# Antibody mutations at a loop-rich surface of a Neisseriales metal-binding protein

The binder, an antibody Fv, covers a surface made mostly of loops on a metal-binding protein from Neisseriales. A stretch rich in methionine and glycine forms most of the site, beside a cysteine-bearing segment that runs into a helix.

Target sequence: MNTPQRLAVIGALIFSGHALAAQGTLYKDPNCGCCTAWAEHLQGKGITLQVEPSRELASVRSRFGVPSDMGACHTARIGGYTFEGHVPADLVQKVLHDKPKNLVGLAVPGMPPGSPGMEGMGKVAYKVYAFDKTGKRFVYAER

Starting Fv: VH: QVQLVESGGGVVQPGGSLRLSCAASGFTLRNYYMHWVRQVPGKGLEWVAIIIAFSSDTYYADSVQGRFTISRDNSKKTLFLRMNSLRAEDTAVYYCAKSDFTILGFDYWGQGTLVTVSS VL: DIQMTQSPSTLSASVGDRVTITCRASQGIKSYLAWYQQKPGKAPKLLIYKASTLQSGVPSRFSGSGSGTEFTLTITSLQPEDFATYYCQQYDDWPTFGQGTKVEIK

Predicted complex (target, then binder):
């Protein structure tokens, strides 16, 4: 009785590309295509967001501590921090890594051409602001 | 249905001023990049100015920098182009145009308004 | 500024013809290119964006191709309503337009 000499079944676990659990929530205007491009920029750096369409972004910004004059096309909540607008992924990662205690988050007000997800239609220098619970702000980075 | 309608064109002397208006309907004006683009009759197109979505930031072609000002009134759904220190080379049909960041082309245009700068 | 050069400047064609218009950029613009159709007395109409994506409501006989510095607009079976002037436009930087290609009846 001869047993087959070997069957090396390499158990290749083929995991279907299931969505990873979201690390945060992106609140965006339903008609904002550039918000999707920003979310893809973050995903390319390992940050996955669940999209929550909102027509009431002013109330979302107020709820998450974004000063009223610092608004943009979307608001993200990630790791207990708020990210308003087209914040570069490396700065998002820095905040999530450093976990600063008095910071609410970062903001890029408006939609500056050339910020992440806003490629095309020119490029301008822009500032990334940090803000605290009192609404005080300072320049965190320049891009 | 998206619609853009320009007005305020006319004949003006060199060095003069003019303000163009663009009435917008069928979309939320604040949510989009808005532009002015001009065309000399029988010739090519030139981008003139942009106002940025969700902000008051503005940018201009070098040919008009310091002389033209783009602005908008979101409550009146109106885009403006104030033109100062006009020159003969500013003679053109002026279009307002909308771009959608997903599309990135100018997906809607007004009918145009003619500005003639002539002695 | 990125210069856009179209060829030919004028093209004579008959209904049913295949028409090809070329647009060249003075530097690489990736696929940030749009094509417009303009009829006399009318505003330009967007046909194609991102070099090859057809705008909603535009007939499938229109197609775009290319990337980098060279781009092509093709009409595979010219119709009477297609006699117009065509413009390319880059938006990798502040927008600039080609000088136009007039498609005329032969």
């Amino acid at each position: 009785m001869n047993t087959p000499q070997r069957l090396a079944v390499i158990g290749a676990l083929i995991f279907s590309g299931h969505a990873l659990a979201a690390q945060g929530t992106l609140y965006k205007d339903p008609n904002c295509g550039c918000c999707t491009a920003w979310a893809e920029h973050l995903q390319g750096k390992g940050i996955t967001l669940q999209v929550e369409p909102s027509r009431e972004l002013a109330s979302v910004r107020s709820r998450f501590g974004v000063p009223s004059d610092m608004g943009a096309c979307h608001t993200a909540r990630i790791g207990g921090y708020t990210f308003e607008g087209h914040v570069p992924a490396d700065l998002v990662q820095k905040v999530l890594h450093d976990k600063p205690k008095n910071l609410v988050g970062l903001a890029v007000p408006g939609m500056p051409p050339g910020s992440p997800g806003m490629e095309g239609m020119g490029k301008v220098a822009y500032k990334v602001y940090a803000f605290d619970k009192t609404g005080k702000r300072f320049v965190y980075a320049e891009r | 249905q998206v619609q853009l309608v320009e007005s305020g064109g006319g004949v003006v002397q060199p060095g003069g001023s003019l303000r163009l208006s663009c009435a917008a309907s069928g979309f939320t004006l604040r949510n989009y990049y808005m532009h002015w683009v001009r065309q000399v009759p029988g010739k090519g197109l030139e981008w003139v100015a942009i106002i940025i979505a969700f902000s008051s930031d503005t940018y201009y072609a070098d040919s008009v920098q310091g002389r033209f000002t783009i602005s908008r009134d979101n409550s009146k759904k109106t885009l403006f182009l104030r033109m100062n220190s006009l020159r003969a080379e500013d003679t053109a049909v002026y279009y307002c145009a909308k771009s959608d960041f997903t599309i990135l082309g100018f997906d809607y245009w007004g009918q145009g308004t003619l500005v003639t700068v002539s002695s | 500024d990125i210069q856009m050069t179209q060829s030919p400047s004028t093209l004579s064609a008959s209904v049913g013809d295949r028409v090809t218009i070329t647009c060249r950029a003075s530097q690489g613009i990736k696929s940030y290119l749009a094509w417009y159709q303009q009829k006399p007395g009318k505003a330009p109409k967007l046909l194609i964006y991102k070099a090859s994506t057809l705008q909603s409501g535009v007939p499938s006989r229109f197609s775009g191709s290319g990337s980098g510095t060279e781009f092509t607009l093709t009409i595979t079976s010219l119709q009477p309503e297609d006699f117009a002037t065509y413009y390319c436009q880059q938006y990798d930087d502040w927008p600039t337009f080609g000088q136009g290609t007039k498609v005329e009846i032969k």

Binder residues are marked HC (heavy chain) or LC (light chain), unmarked residues belong to the target, and numbering is sequential along each chain. Every structure and outcome here is a computed prediction, not a laboratory measurement. Each step is compared with the reference, the best design up to that point.

## Step 1: HC S99I

HC S99I replaces a CDR-H3 serine that only grazes target M121. All told, the variant is predicted to bind no differently, and the starting design remains the reference.

The isoleucine packs against M121, as does HC L104, while LC K30 comes near the like charge of K123. The added packing may be worth little, or the repulsion may offset it.

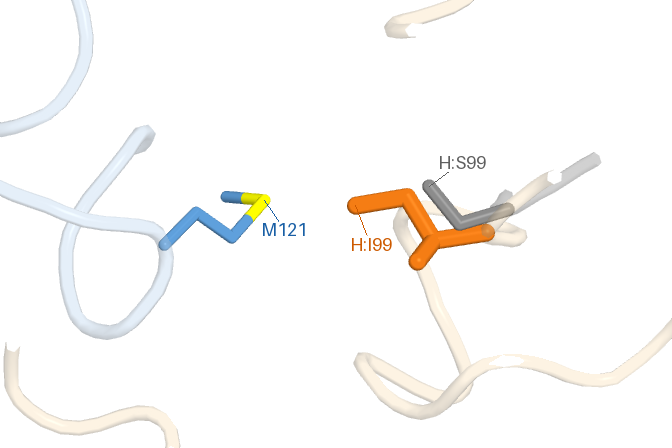
HC S99I beside target M121, with the old side chain in gray, the new one in orange and the target in blue. Only one of the repeated predictions is pictured each time, with dashes for its possible hydrogen bonds; the text follows the consensus of the predictions, so the two can differ.

## Step 2: HC Y33R

The binder is altered by HC Y33R in CDR-H1, where the tyrosine hydrogen-bonds to the M111 backbone and lies against M111, M118 and M121. Its predicted grip is thereby tightened, and this variant becomes the reference.

The arginine hydrogen-bonds to the backbone of E119 and G120 instead. Its long side chain carries several donors, which probably suits the exposed carbonyls of this loop. Nearby contacts also rearrange: HC F54 moves from C73 to C32, HC Y59 takes over P113 from HC I52, HC F101 gains G33, and HC A53 leaves M111.

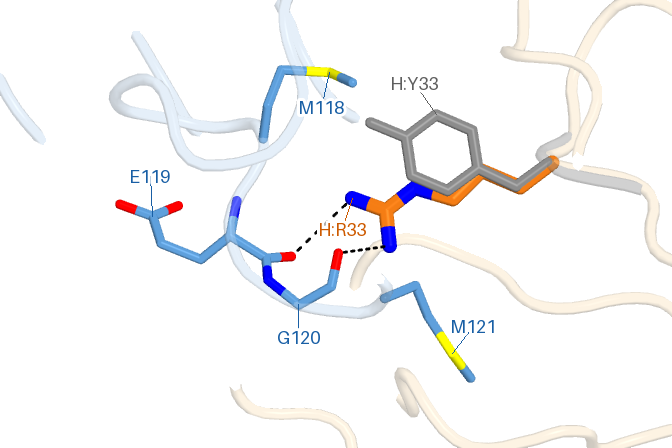
HC Y33R with target M118, E119, G120 and M121, the old binder laid onto the new pose.

## Step 3: HC Y59F

HC Y59F removes the hydroxyl from a CDR-H2 tyrosine resting on P113 and V124. Grafting it onto the reference leaves the modelled grip unchanged, and it is not kept.

Phenylalanine retains both contacts, suggesting that the ring does the work on this nonpolar patch.

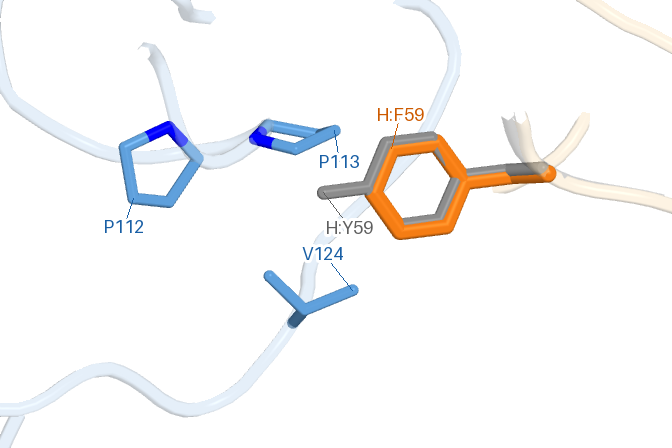
HC Y59F with target P112, P113 and V124.

## Step 4: HC G105L

HC G105L puts a branched side chain on a CDR-H3 glycine in marginal contact with M121. It is a predicted loss for binding and is dropped.

Leucine makes no more of the M121 contact, and HC R33 loses its hydrogen bond to E119. The extra bulk may disturb its neighbours without adding useful packing.

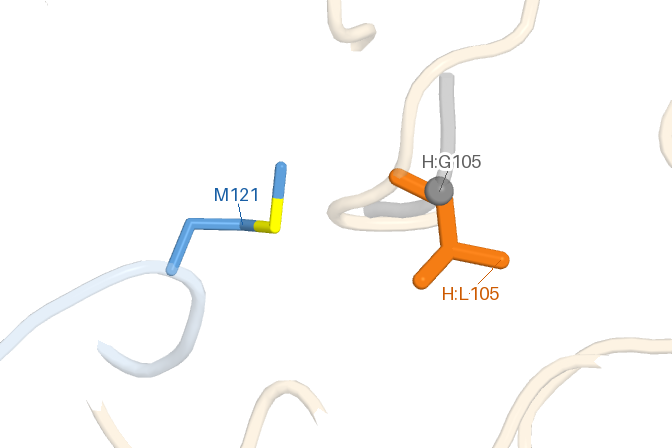
HC G105L with target M121.

## Step 5: HC S99T

HC S99T adds a methyl group to the CDR-H3 serine at the edge of M121. Next to the reference, the variant is expected to bind about equally well, so the reference stands.

Threonine packs against M121, while the bond from HC R33 to E119 disappears. As with isoleucine, closer contact here brings no net benefit.

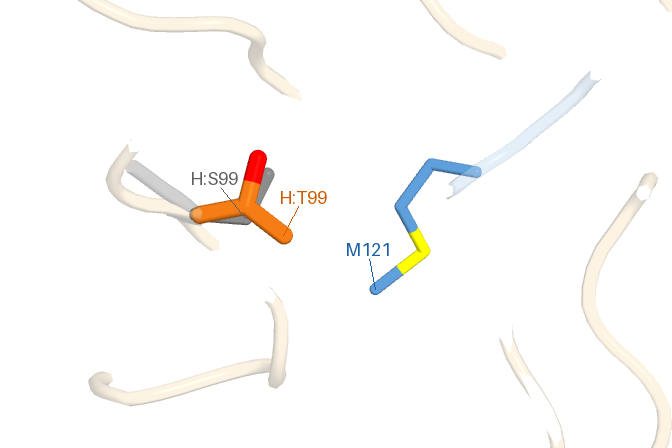
HC S99T with target M121.

## Step 6: HC G105A

HC G105A adds a methyl group to the CDR-H3 glycine that skims M121. All told, the variant is predicted to bind more strongly, and the reference now carries HC Y33R/G105A.

Alanine still only brushes M121, so the contacts do not explain the gain. It may restrict the flexible loop backbone while fitting a space too small for leucine.

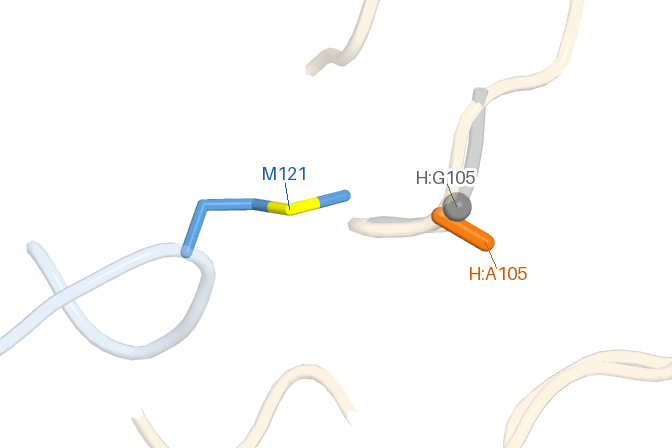
HC G105A with target M121.

## Step 7: HC R30V

The binder is altered by HC R30V, replacing a CDR-H1 arginine that forms a salt bridge with D29 in the reference. Its computed grip stays about as it was, and the arginine is retained.

Valine makes no lasting contact with the target. The salt bridge thus seems to contribute little, as is common for charge pairs exposed to water.

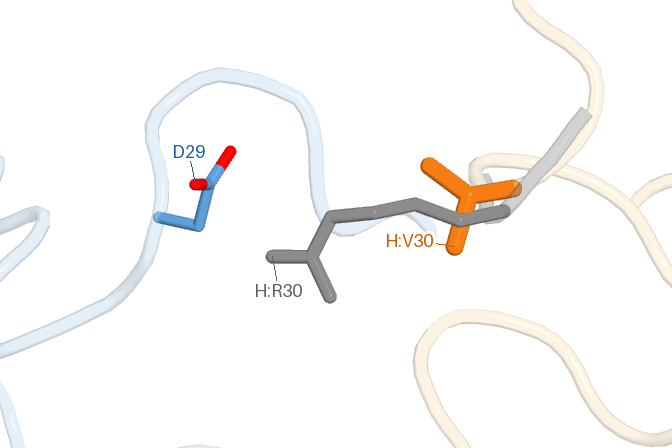
HC R30V with target D29.

## Step 8: HC I52L

HC I52L moves the branch point of a CDR-H2 side chain seated against M111 and M118. Grafting it onto the reference greatly loosens the predicted grip, so the isoleucine stays.

Leucine leaves both methionines for P113. HC R33 gains P113 but loses its E119 bond, HC F54 loses C32, and HC Y59 loses P113. New contacts from HC F101 to M111 and LC Y32 to G120 evidently do not compensate. Since the two isomers are similarly hydrophobic, shape is the likely cause.

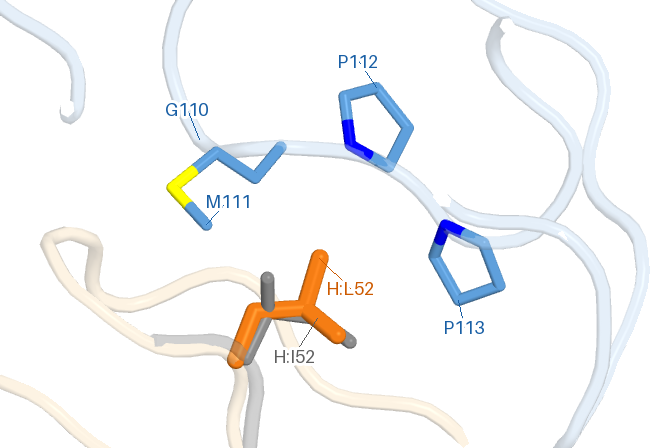
HC I52L with target G110, M111, P112 and P113, the old binder laid onto the new pose.

## Step 9: HC F101L

HC F101L replaces a CDR-H3 ring that lies across G33, C34 and M118. It is a loss for predicted binding and is not carried forward.

Leucine holds G33 and C34 but not M118. The HC R33 bond to E119 and the HC F54 contact with M111 also go. The smaller side chain probably cannot bridge the helix and the methionine loop.

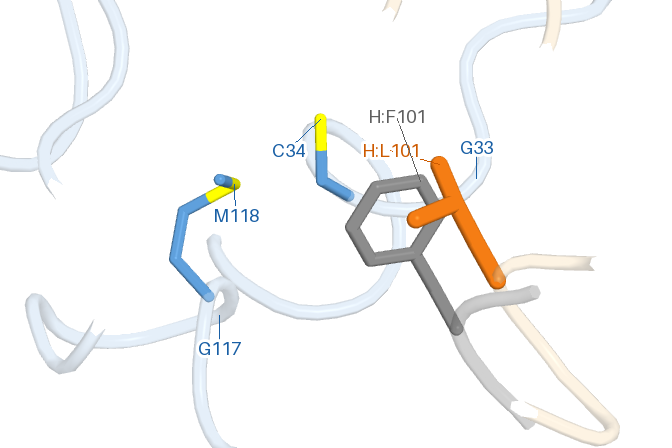
HC F101L with target G33, C34, G117 and M118.

## Step 10: HC F54Y

HC F54Y adds a hydroxyl to the CDR-H2 ring touching N31, C32 and M111. Next to the reference, the variant is modelled as binding about equally well, and it is not adopted.

Tyrosine hydrogen-bonds to the backbone of N31 and C32 and still rests on C32, but gives up M111. The polar gains may simply balance the lost packing.

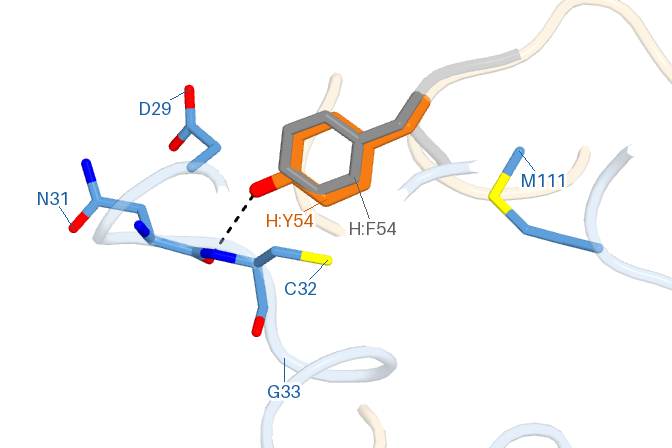
HC F54Y with target D29, N31, C32, G33 and M111.

## Step 11: HC F101N

HC F101N puts a small amide in place of the CDR-H3 ring covering G33, C34 and M118. All told, the variant is predicted to bind far more weakly and is set aside.

The pose shifts, and asparagine sits against M111. HC R33 and HC I52 meet P113 as HC Y59 leaves it, HC F54 trades C32 for A72, and HC R33 loses its E119 bond. Together with the milder loss for leucine, this suggests that both size and nonpolar character matter here.

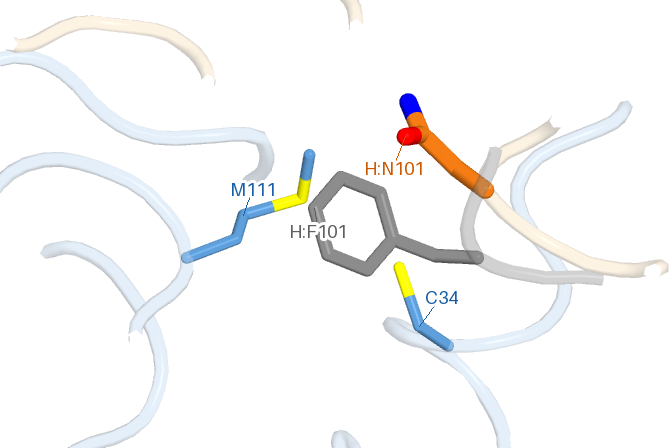
HC F101N with target C34 and M111, the old binder laid onto the new pose.

## Step 12: HC F54L

The binder is altered by HC F54L, removing the CDR-H2 ring that meets N31, C32 and M111. Its predicted grip is essentially unchanged, and the reference stands.

Leucine keeps C32 and M111, though not N31. An aromatic ring appears unnecessary for covering these sulfur-containing residues.

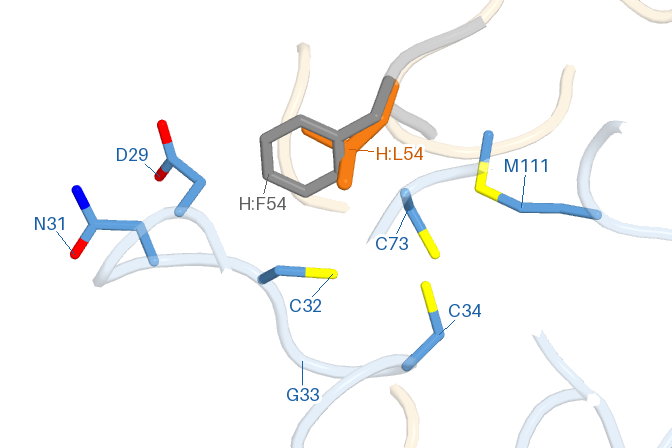
HC F54L with target D29, N31, C32, G33, C34, C73 and M111.

## Step 13: HC I52F

HC I52F enlarges the CDR-H2 isoleucine that contacts M111 and M118. Grafting it onto the reference sharply loosens the computed grip, and it is discarded.

Phenylalanine keeps M118 but exchanges M111 for P113. Leucine also made that exchange, so the fit of isoleucine against M111 may be what both lack.

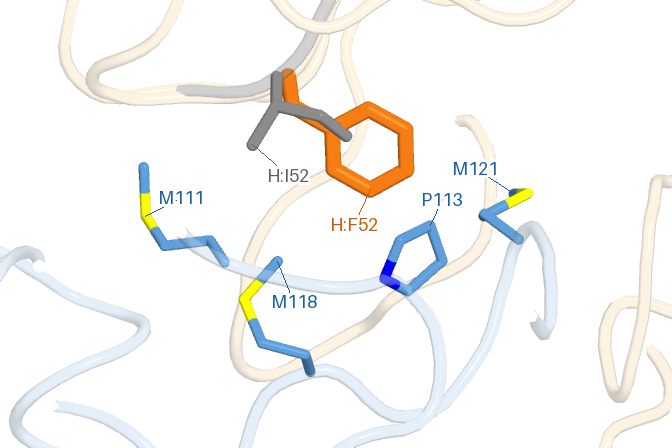
HC I52F with target M111, P113, M118 and M121.

## Step 14: LC W94V

LC W94V shrinks a CDR-L3 tryptophan spanning P113, M121, G122 and V124. It is a large predicted loss for binding, and the tryptophan stays.

The variant cannot be placed reliably on the target, so its contacts are unknown. Valine is probably too small to replace the broad indole surface.

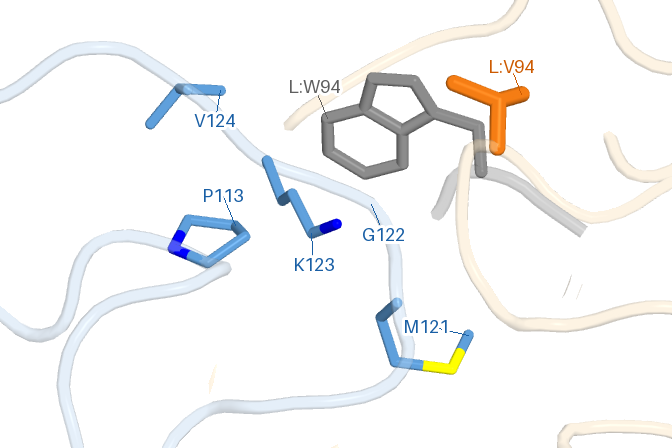
LC W94V with target P113, M121, G122, K123 and V124.

## Step 15: HC Y59N

HC Y59N swaps the CDR-H2 ring on P113 and V124 for a short polar side chain. Next to the reference, the variant is expected to bind far worse and is not kept.

Asparagine finds no stable contact, HC R33 loses its E119 bond, and LC D93 stops packing against K123. Since phenylalanine is tolerated, the missing ring is the likely cause.

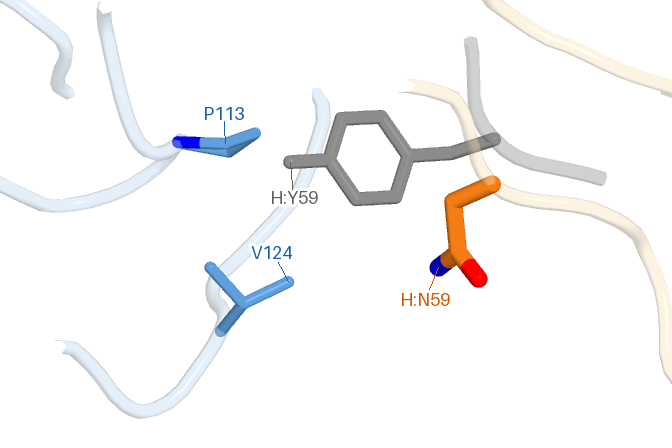
HC Y59N with target P113 and V124.

## Step 16: LC W94D

LC W94D places a carboxylate where the CDR-L3 tryptophan covers P113, M121, G122 and V124. It is a severe loss for modelled binding, and the reference is unchanged.

No dependable pose emerges from which to read contacts. Nonpolar valine also fares badly, so losing the indole probably matters more than adding the charge.

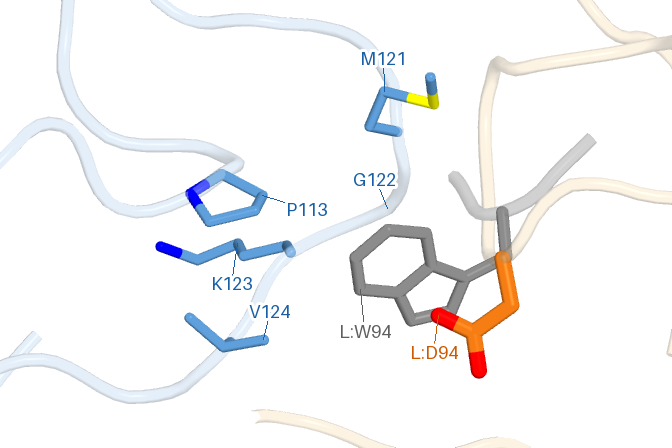
LC W94D with target P113, M121, G122, K123 and V124.

## The final design

The best design carries HC Y33R/G105A. It is predicted to bind far better than the starting Fv, and its interface is modelled with confidence.

Final Fv: VH: QVQLVESGGGVVQPGGSLRLSCAASGFTLRNYRMHWVRQVPGKGLEWVAIIIAFSSDTYYADSVQGRFTISRDNSKKTLFLRMNSLRAEDTAVYYCAKSDFTILAFDYWGQGTLVTVSS VL: DIQMTQSPSTLSASVGDRVTITCRASQGIKSYLAWYQQKPGKAPKLLIYKASTLQSGVPSRFSGSGSGTEFTLTITSLQPEDFATYYCQQYDDWPTFGQGTKVEIK

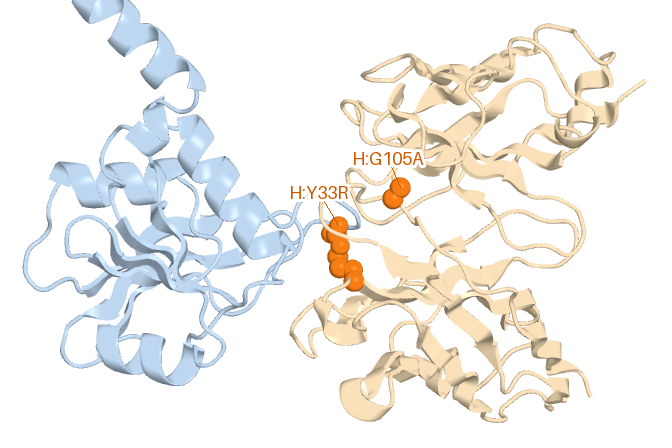
The whole final complex, with the target in pale blue, the binder in pale orange and the side chains that differ from the start as orange spheres.

## What this target wants from a binder

The predictions favor nonpolar packing around the target's methionines, combined with hydrogen bonds to the loop backbone. M121 is surrounded by HC R33, HC H35, HC F106, LC Y91, LC W94 and LC P95. Arginine is preferred to tyrosine at HC 33, where it reaches the E119 and G120 backbone. LC Y91 and LC D93 add backbone bonds and LC D92 pairs with K123, though no step tests these.

The packing appears to depend on tryptophan at LC 94, isoleucine at HC 52, phenylalanine at HC 101 and an aromatic ring at HC 59. At HC 105, alanine is favored over both glycine and leucine. There is more freedom at HC 30, HC 54 and HC 99, where the substitutions tried make little difference.

The predictions argue against small or polar replacements for the rings at LC 94, HC 59 and HC 101, against bulk at HC 105, and against reshaping HC 52, even to leucine.